Student: The target is FeaR, a putative transcriptional activator from Streptomyces, possibly just one domain of it: MLKMAERDRARVAATPVSRHDGLGQAVLPFLYGLAQQVEHLESRGTPRLADNVVDLIGTLLAERADADRAAEDDGPDVLTRRILAYMEQRLPDPRLSPEGIAAAHRISRRYLYKLLAEQGYTVAGWIREQRLARCRQDLADPAMDHLPVGAVGGRWGFPDPAHFSHAFKAVYGMSPREARAARAGASPLRPPGS

The starting design is a 92-residue minibinder: PSEAEKERDKMYEIVNMMSDIIEALQAGQLEEAKELREDLKKEHPELKELVDEIEKFKDPAKQILLLAIAMGIGIIEGPAALDKLAEILASL

Co-folded model of the target and the binder:
Amino acid sequence: MLKMAERDRARVAATPVSRHDGLGQAVLPFLYGLAQQVEHLESRGTPRLADNVVDLIGTLLAERADADRAAEDDGPDVLTRRILAYMEQRLPDPRLSPEGIAAAHRISRRYLYKLLAEQGYTVAGWIREQRLARCRQDLADPAMDHLPVGAVGGRWGFPDPAHFSHAFKAVYGMSPREARAARAGASPLRPPGS
Amino acid sequence: PSEAEKERDKMYEIVNMMSDIIEALQAGQLEEAKELREDLKKEHPELKELVDEIEKFKDPAKQILLLAIAMGIGIIEGPAALDKLAEILASL
């Protein structure tokens, strides 16, 4: 035990110490454990598990961003706000991409990634979340009931209805059709004969 | 920029590039996902083995899961720890 190889000691010391006090300490063994079992996962359950792990990574990124923000001077908040507004205005465009966003603001793709990470997001993750939020707003709006749920997805940059339904359910816990129906089922209208 | 800042910025870039691959896979855009994997290997050649090992899994959901795992390890331990993940996958 006291004769651990120097490489093994350095690896252990570099890895565990930096993560003892956070969500990362709890999550890291789980991630390695999942990787070791990946070929034994059945196809039916794997998509849901993958969605859950993607959501977990979003939480890790947000916590890392909070920690990094506490350790840094104020960043370029004005530029970040401009980039977020630019992306928000273009959510319906399926061609919205990190390369195009960076070019429009005359910054590198790496710097764009840094600015979004300081907000706790990847660029792709932020766009997807905002698109789904707009879809949820449309599904809650009775004026939009004439549009099929797939068309609501198409409005906001989800050209494939199956992909839209999957992504929406992963975030909101129910399908777009279920979300629209739940609004109607919660109607305050009284039944006849009362 | 300090060495710690450079490693953090590298971690964020890798995490974002993996997020782009996940988005393409989730949308069923397999040719786009292939191009994005090539971009990742070009920008970060040290990840070639990991990316290739993940691509061997034919189920897109397993590829998404492994990319998310890689993102998490990169966030928690830094990008150098991704060699350990590549070793695990190669040993399966």

Where does it sit?

Tutor: On a mostly helical site. Binder helix 4 lies along a hydrophobic stretch including target Leu31, Val38, Val53 and Ile57. Helix 1 faces a more polar patch around target Arg110, Tyr113 and Arg128, while helix 5 meets target Tyr32 and Gln36. All structures and binding effects here are a model's predictions, not measurements. Each round's replacements are made in the parent, the best design so far, and carry forward only if they improve on it.

Student: Does L65R/G72L/I88L strengthen the binder's hold on the target?

Tutor: No, predicted binding gets much weaker. Binder Leu65 packs against target Leu49, Ala50 and Val53; arginine trades that for a salt bridge to target Asp51, and the pose shifts. The binder's Leu72 reaches target Leu31, while its Leu88 keeps isoleucine's partners. Losing hydrophobic packing at 65 is a plausible cause, though not an isolated one.

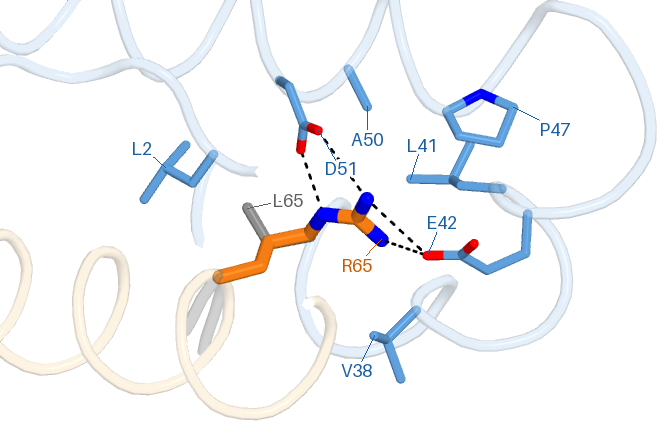
L65R near target Val38, Ala50 and Asp51, with the old side chain gray, the new one orange and target residues blue. Here and below, any dashes link polar atoms that lie close in one sampled model; the description keeps to bonds found in a majority of the models.

Student: What happens to binding in the A68F/G72I variant?

Tutor: It likely goes down. Binder Ala68 touches target Val53 and Val54, whereas phenylalanine keeps only Val54. Isoleucine fills space beside target Leu31 and Ile57 that Gly72 hardly contacts, but binder Ile64 loses target Ala50. The added bulk may keep helix 4 from seating closely.

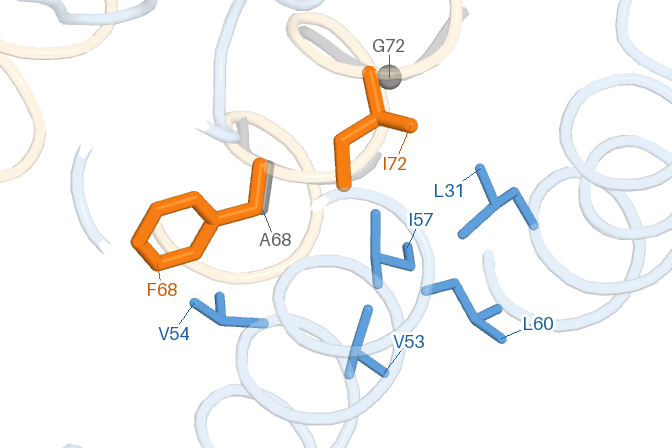
A68F/G72I beside target Leu31, Val53, Val54 and Ile57.

Student: Rate Y12M/A68F: helps, hurts, or neutral?

Tutor: Neutral, by prediction. Binder Tyr12 packs on target Leu61 and Ala117 and hydrogen-bonds to Asp68; methionine makes no lasting contact. Since Phe68 is tolerated in this binder, G72I becomes the likelier problem in the previous round.

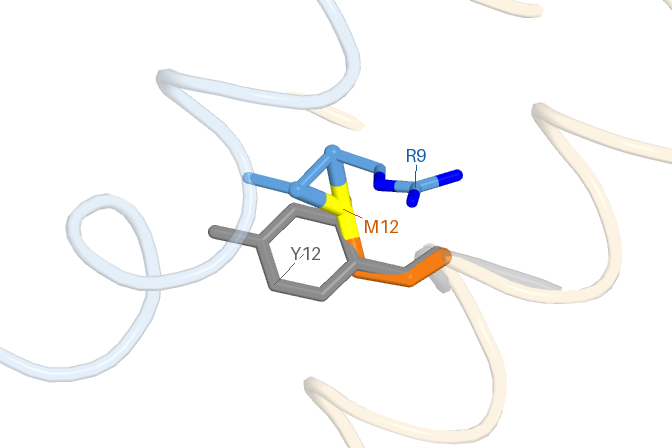
Y12M with target Arg9.

Student: Quick sanity check on K84H/L85T: gain, loss, or wash?

Tutor: A predicted wash. Histidine at binder position 84 rests on target Tyr32 as lysine does, and position 85 only grazes the target with either side chain. The packing is largely preserved.

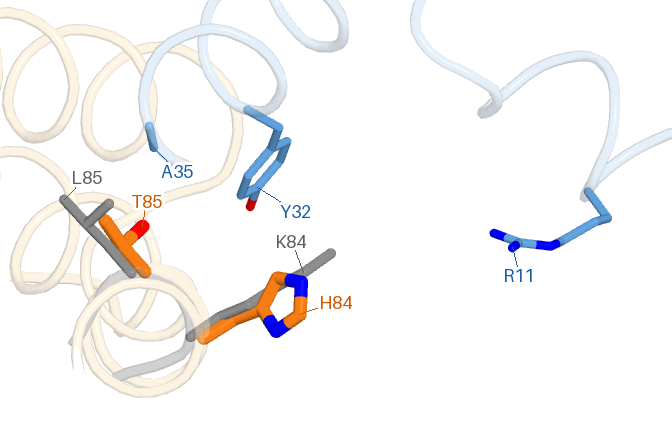
K84H/L85T near target Tyr32 and Ala35.

Student: Does L66Y/G72S/E77A tighten the hold?

Tutor: No, modelled binding stays roughly where it was. Binder Tyr66 keeps leucine's packing on target Ala35 and Val38 and adds a hydrogen bond to the Ala35 backbone. Binder Ala77 still touches target Leu28 but loses glutamate's hydrogen bond to Tyr32. Serine at 72 meets target Leu31 and may be small enough to fit.

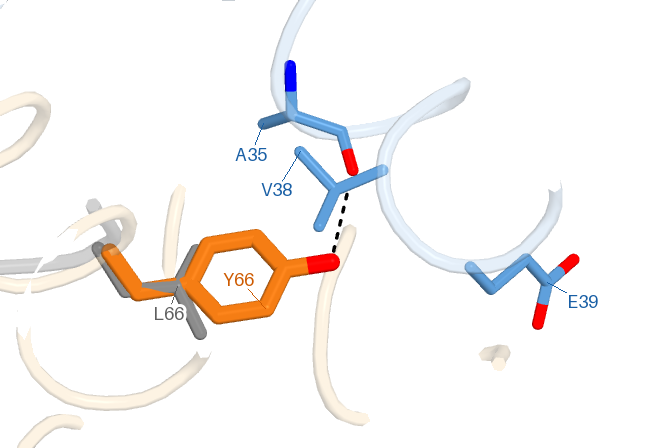
L66Y beside target Ala35, Val38 and Glu39.

Student: What happens with D59E/L65E?

Tutor: Binding likely drops a long way. Binder position 59 only brushes target Ser43 before and after. Glu65, however, gives up leucine's packing on target Leu49, Ala50 and Val53, the pose moves, and binder Ala61 leaves target Thr46 and Pro47. Both charges at 65 accompany large losses, suggesting this pocket needs a nonpolar occupant.

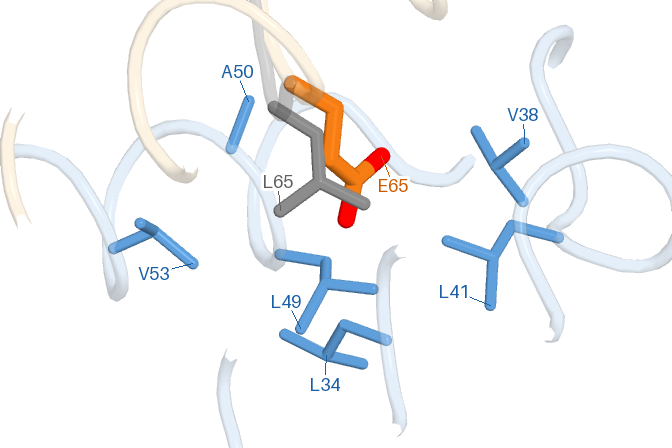
L65E among target Leu41, Leu49, Ala50 and Val53.

Student: How would you rate F57W/I73V?

Tutor: Neutral in the model. Binder Trp57 covers target Val38 and Glu39 just as phenylalanine does. The shorter Val73 keeps target Tyr32 but loses Leu31. Both replacements preserve the side chain's character, which may explain the tolerance.

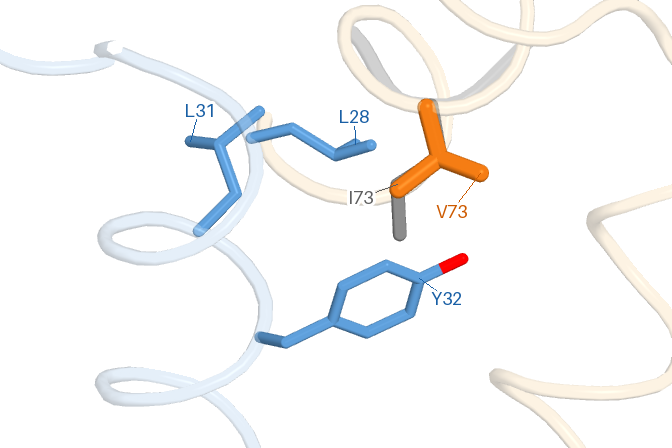
I73V beside target Leu28, Leu31 and Tyr32.

Student: Gain, loss, or wash for F57A/I64S/G72E?

Tutor: A predicted loss. Shrinking binder Phe57 and Ile64 strips most of their contact with target Val38, Glu39 and Ala50. Glutamate at 72 puts a charge against target Leu31 and Ile57, where it is probably poorly hydrated. The pose shifts, and binder Glu13 loses its salt bridge to target Arg110. Any of the replacements could contribute.

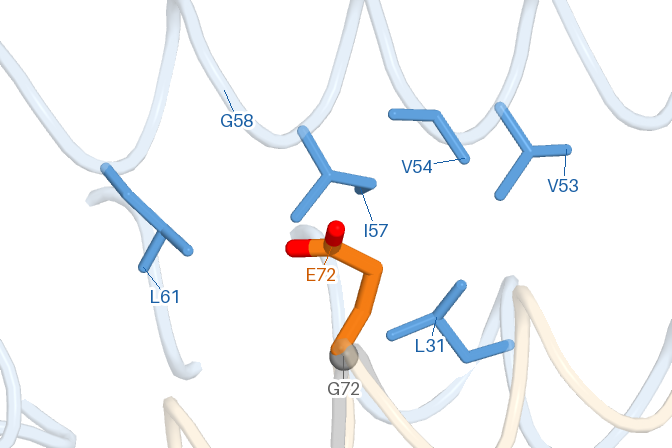
G72E near target Leu31, Val53 and Ile57.

Student: Does D9E/L92Q strengthen binding?

Tutor: Yes, it is predicted to, and this becomes the parent. Binder Leu92 simply packs on target Glu39; glutamine instead rests on Gln36 and hydrogen-bonds to the backbone of target Ala35 and Gln36. An amide plausibly suits that polar edge. Binder Glu9 loses aspartate's contact with target Lys114, so the contacts point toward Gln92, without isolating it.

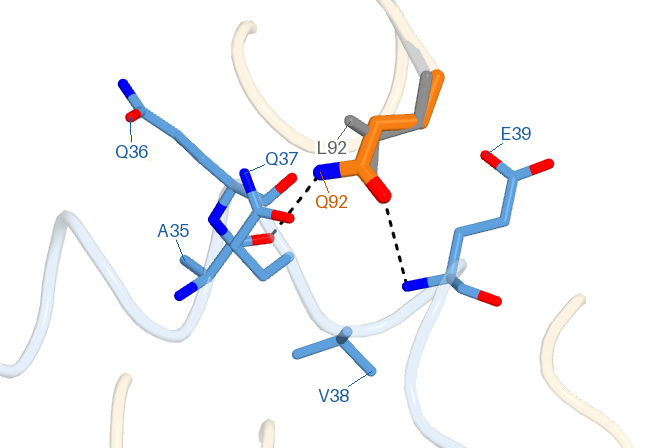
L92Q beside target Ala35, Gln36 and Glu39.

Student: What happens in the F57L/A68R/G72P variant?

Tutor: Binding likely falls. Binder Leu57 keeps target Glu39 but loses Val38. Binder Arg68 reaches beyond alanine's partners to target Ala50 and Ile57, but brings its charge near target Arg128. Pro72 touches target Leu31, Leu56 and Ile57, yet proline lacks the backbone NH a helix uses. Repulsion or distortion could outweigh the extra packing.

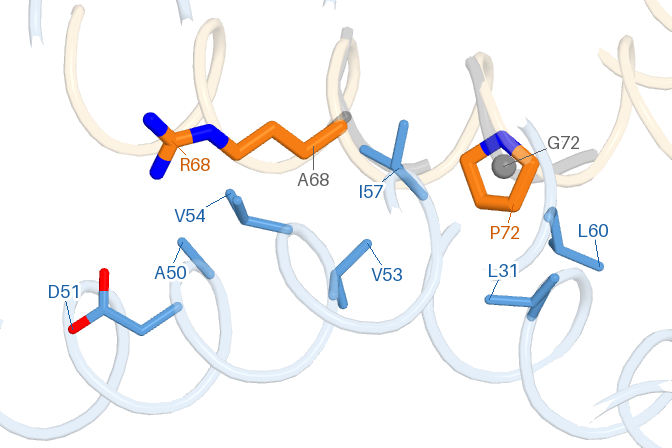
A68R/G72P near target Leu31, Ala50, Val53, Val54 and Ile57.

Student: Rate N16D/F57H/G72I.

Tutor: It is expected to hurt. Binder Asn16 has no stable contact in this parent, and aspartate finds a salt bridge to target Lys3. Binder His57 only skims target Val38 and Glu39. Ile72 packs on target Leu31, Leu56, Ile57 and Leu60, but binder Ile73 loses Leu31 and Ile76 loses target Val27. Filling the gap at 72 may displace its neighbors.

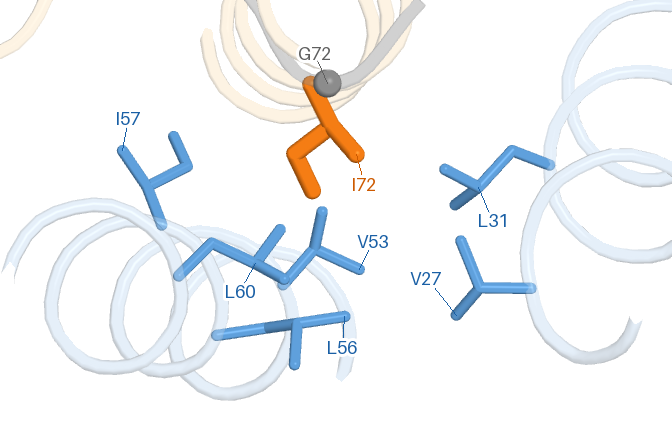
G72I among target Leu31, Leu56, Ile57 and Leu60.

Student: Quick check on Q26R/E35K/R37F?

Tutor: A predicted gain, so all three enter the parent. Binder Gln26 barely reaches target Asp51. Arginine forms a salt bridge with it, packs on target Val54 and Arg128, and makes a backbone hydrogen bond to target His163, despite the like charge on Arg128. Binder positions 35 and 37 make no steady target contact before or after, so Arg26 is the natural explanation, though indirect effects remain possible.

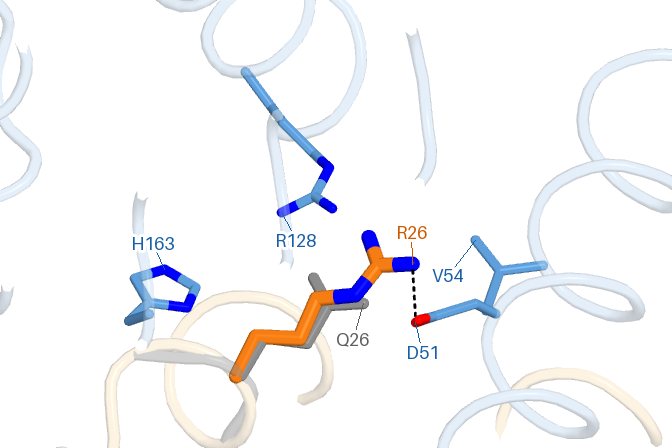
Q26R with target Asp51, Val54, Arg128 and His163.

Student: Does R26Q/L65I improve the hold?

Tutor: No, computed binding gets weaker. Returning binder position 26 to glutamine removes the salt bridge to target Asp51 and loosens the other contacts. Binder Ile65 keeps target Leu49 and Ala50 and gains Leu34, but loses Val38 and Val53. This fits a role for Arg26, although isoleucine's different branching could also cost something.

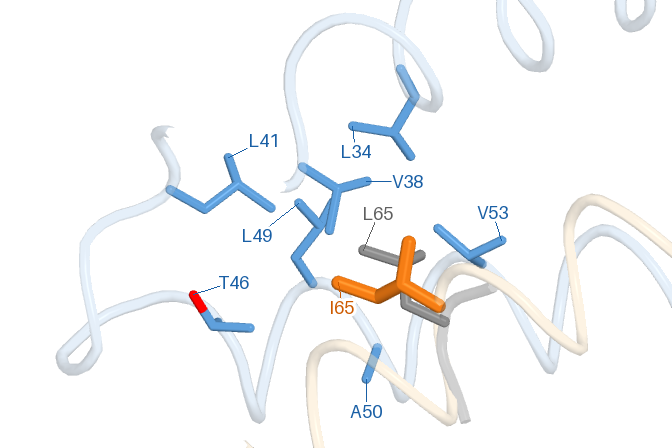
L65I among target Leu34, Val38, Leu49, Ala50 and Val53.

Student: What happens with E9D/D39E?

Tutor: Binding likely stays put. In this parent, binder Glu9 does touch target Lys114, and aspartate adds a salt bridge there. Binder Glu39 pairs with target Arg109, where Asp39 has no steady partner. Exposed salt bridges often add little because water competes for the charges. Undoing D9E without an evident cost also supports Gln92 as the source of the earlier gain.

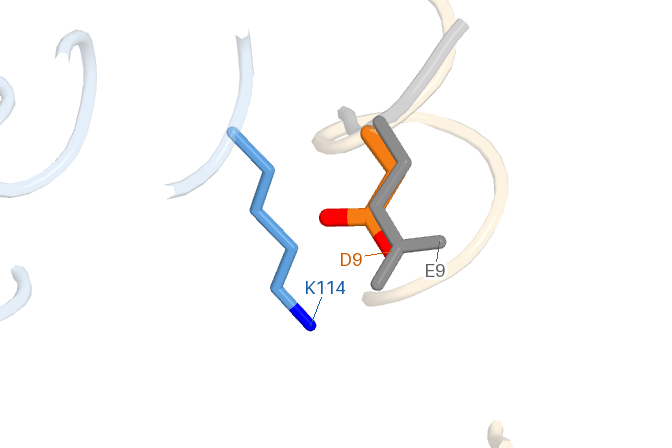
E9D beside target Lys114.

Student: Helps, hurts, or neutral for E13N/K62P/K84Q?

Tutor: Predicted neutral. Binder Asn13 still touches target Arg110 but loses Tyr113 and the salt bridge, while binder Glu43 pairs with Arg110 instead. Binder Gln84 stays on target Tyr32. Proline at 62 gives up lysine's packing and its hydrogen bonds to the backbone of target Val38, Glu39 and Leu41. The contacts don't explain why that costs so little.

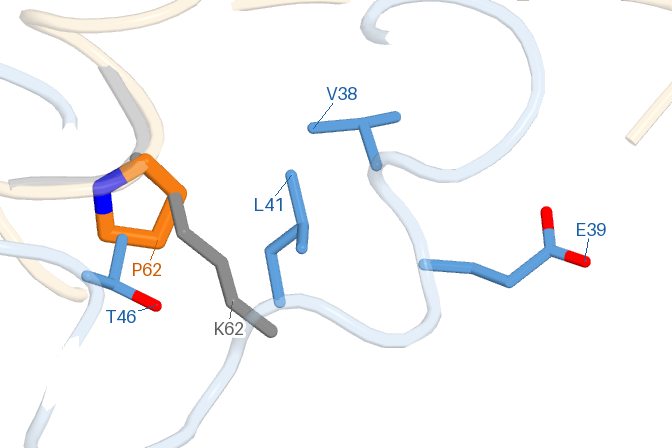
K62P near target Val38, Glu39, Leu41 and Thr46.

Student: And I22R/K62Q: gain, loss, or wash?

Tutor: A large predicted loss. Binder Ile22 packs on target Val54; arginine exchanges that for a salt bridge to target Asp51. Binder Gln62 keeps only target Val38 among lysine's partners, and binder Ile64 and Ala68 lose target Ala50 and Val54, respectively. Since proline is tolerated at 62, I22R is the likelier cause. As at 65, a salt bridge seems a poor substitute for hydrophobic packing.

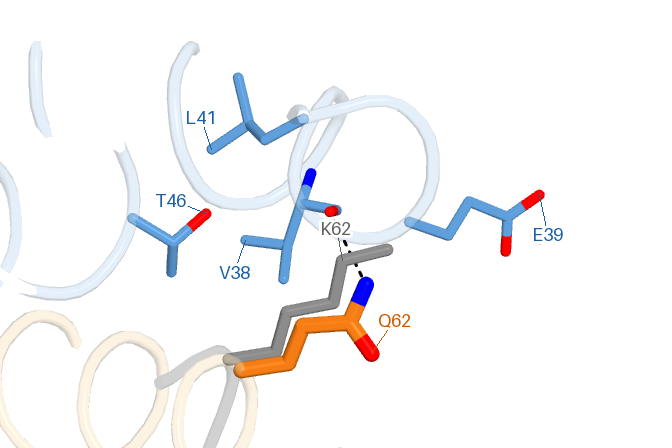
K62Q near target Val38, Glu39 and Leu41.

Student: Which design is best overall?

Tutor: The one carrying D9E/Q26R/E35K/R37F/L92Q, predicted to bind far better than the start, with a confidently modelled interface: PSEAEKEREKMYEIVNMMSDIIEALRAGQLEEAKKLFEDLKKEHPELKELVDEIEKFKDPAKQILLLAIAMGIGIIEGPAALDKLAEILASQ

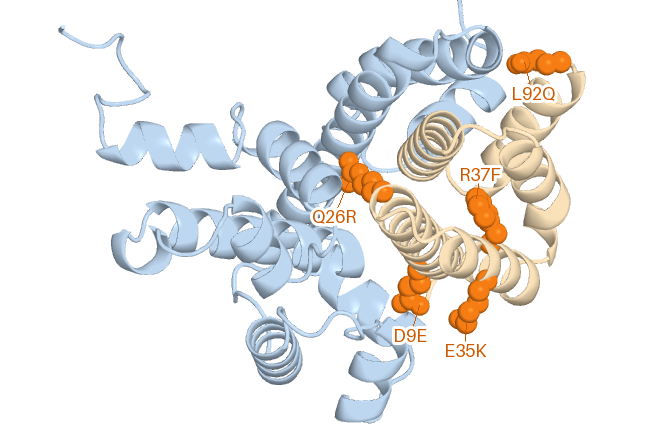
The final complex, with the target pale blue, the binder pale orange and side chains that differ from the start as orange spheres.

Student: So what does this target want from a binder?

Tutor: The predictions favor a hydrophobic core: binder Leu65 against target Val38, Leu49, Ala50 and Val53, and binder Ile22 on target Val54. Binder Ile69, Ile75 and Ile76 extend that surface, though no round varies them. An aromatic residue at 57 appears to suit target Val38 and Glu39, and position 72 seems best kept small, as glycine or serine.

At the edges, they favor binder Arg26 reaching target Asp51 and binder Gln92 bonding to the backbone of target Ala35 and Gln36. Binder positions 9, 12, 13 and 84 look more forgiving. The predictions argue against charges at 22 or 65, bulk or proline at 72, and any salt bridge bought by giving up core packing.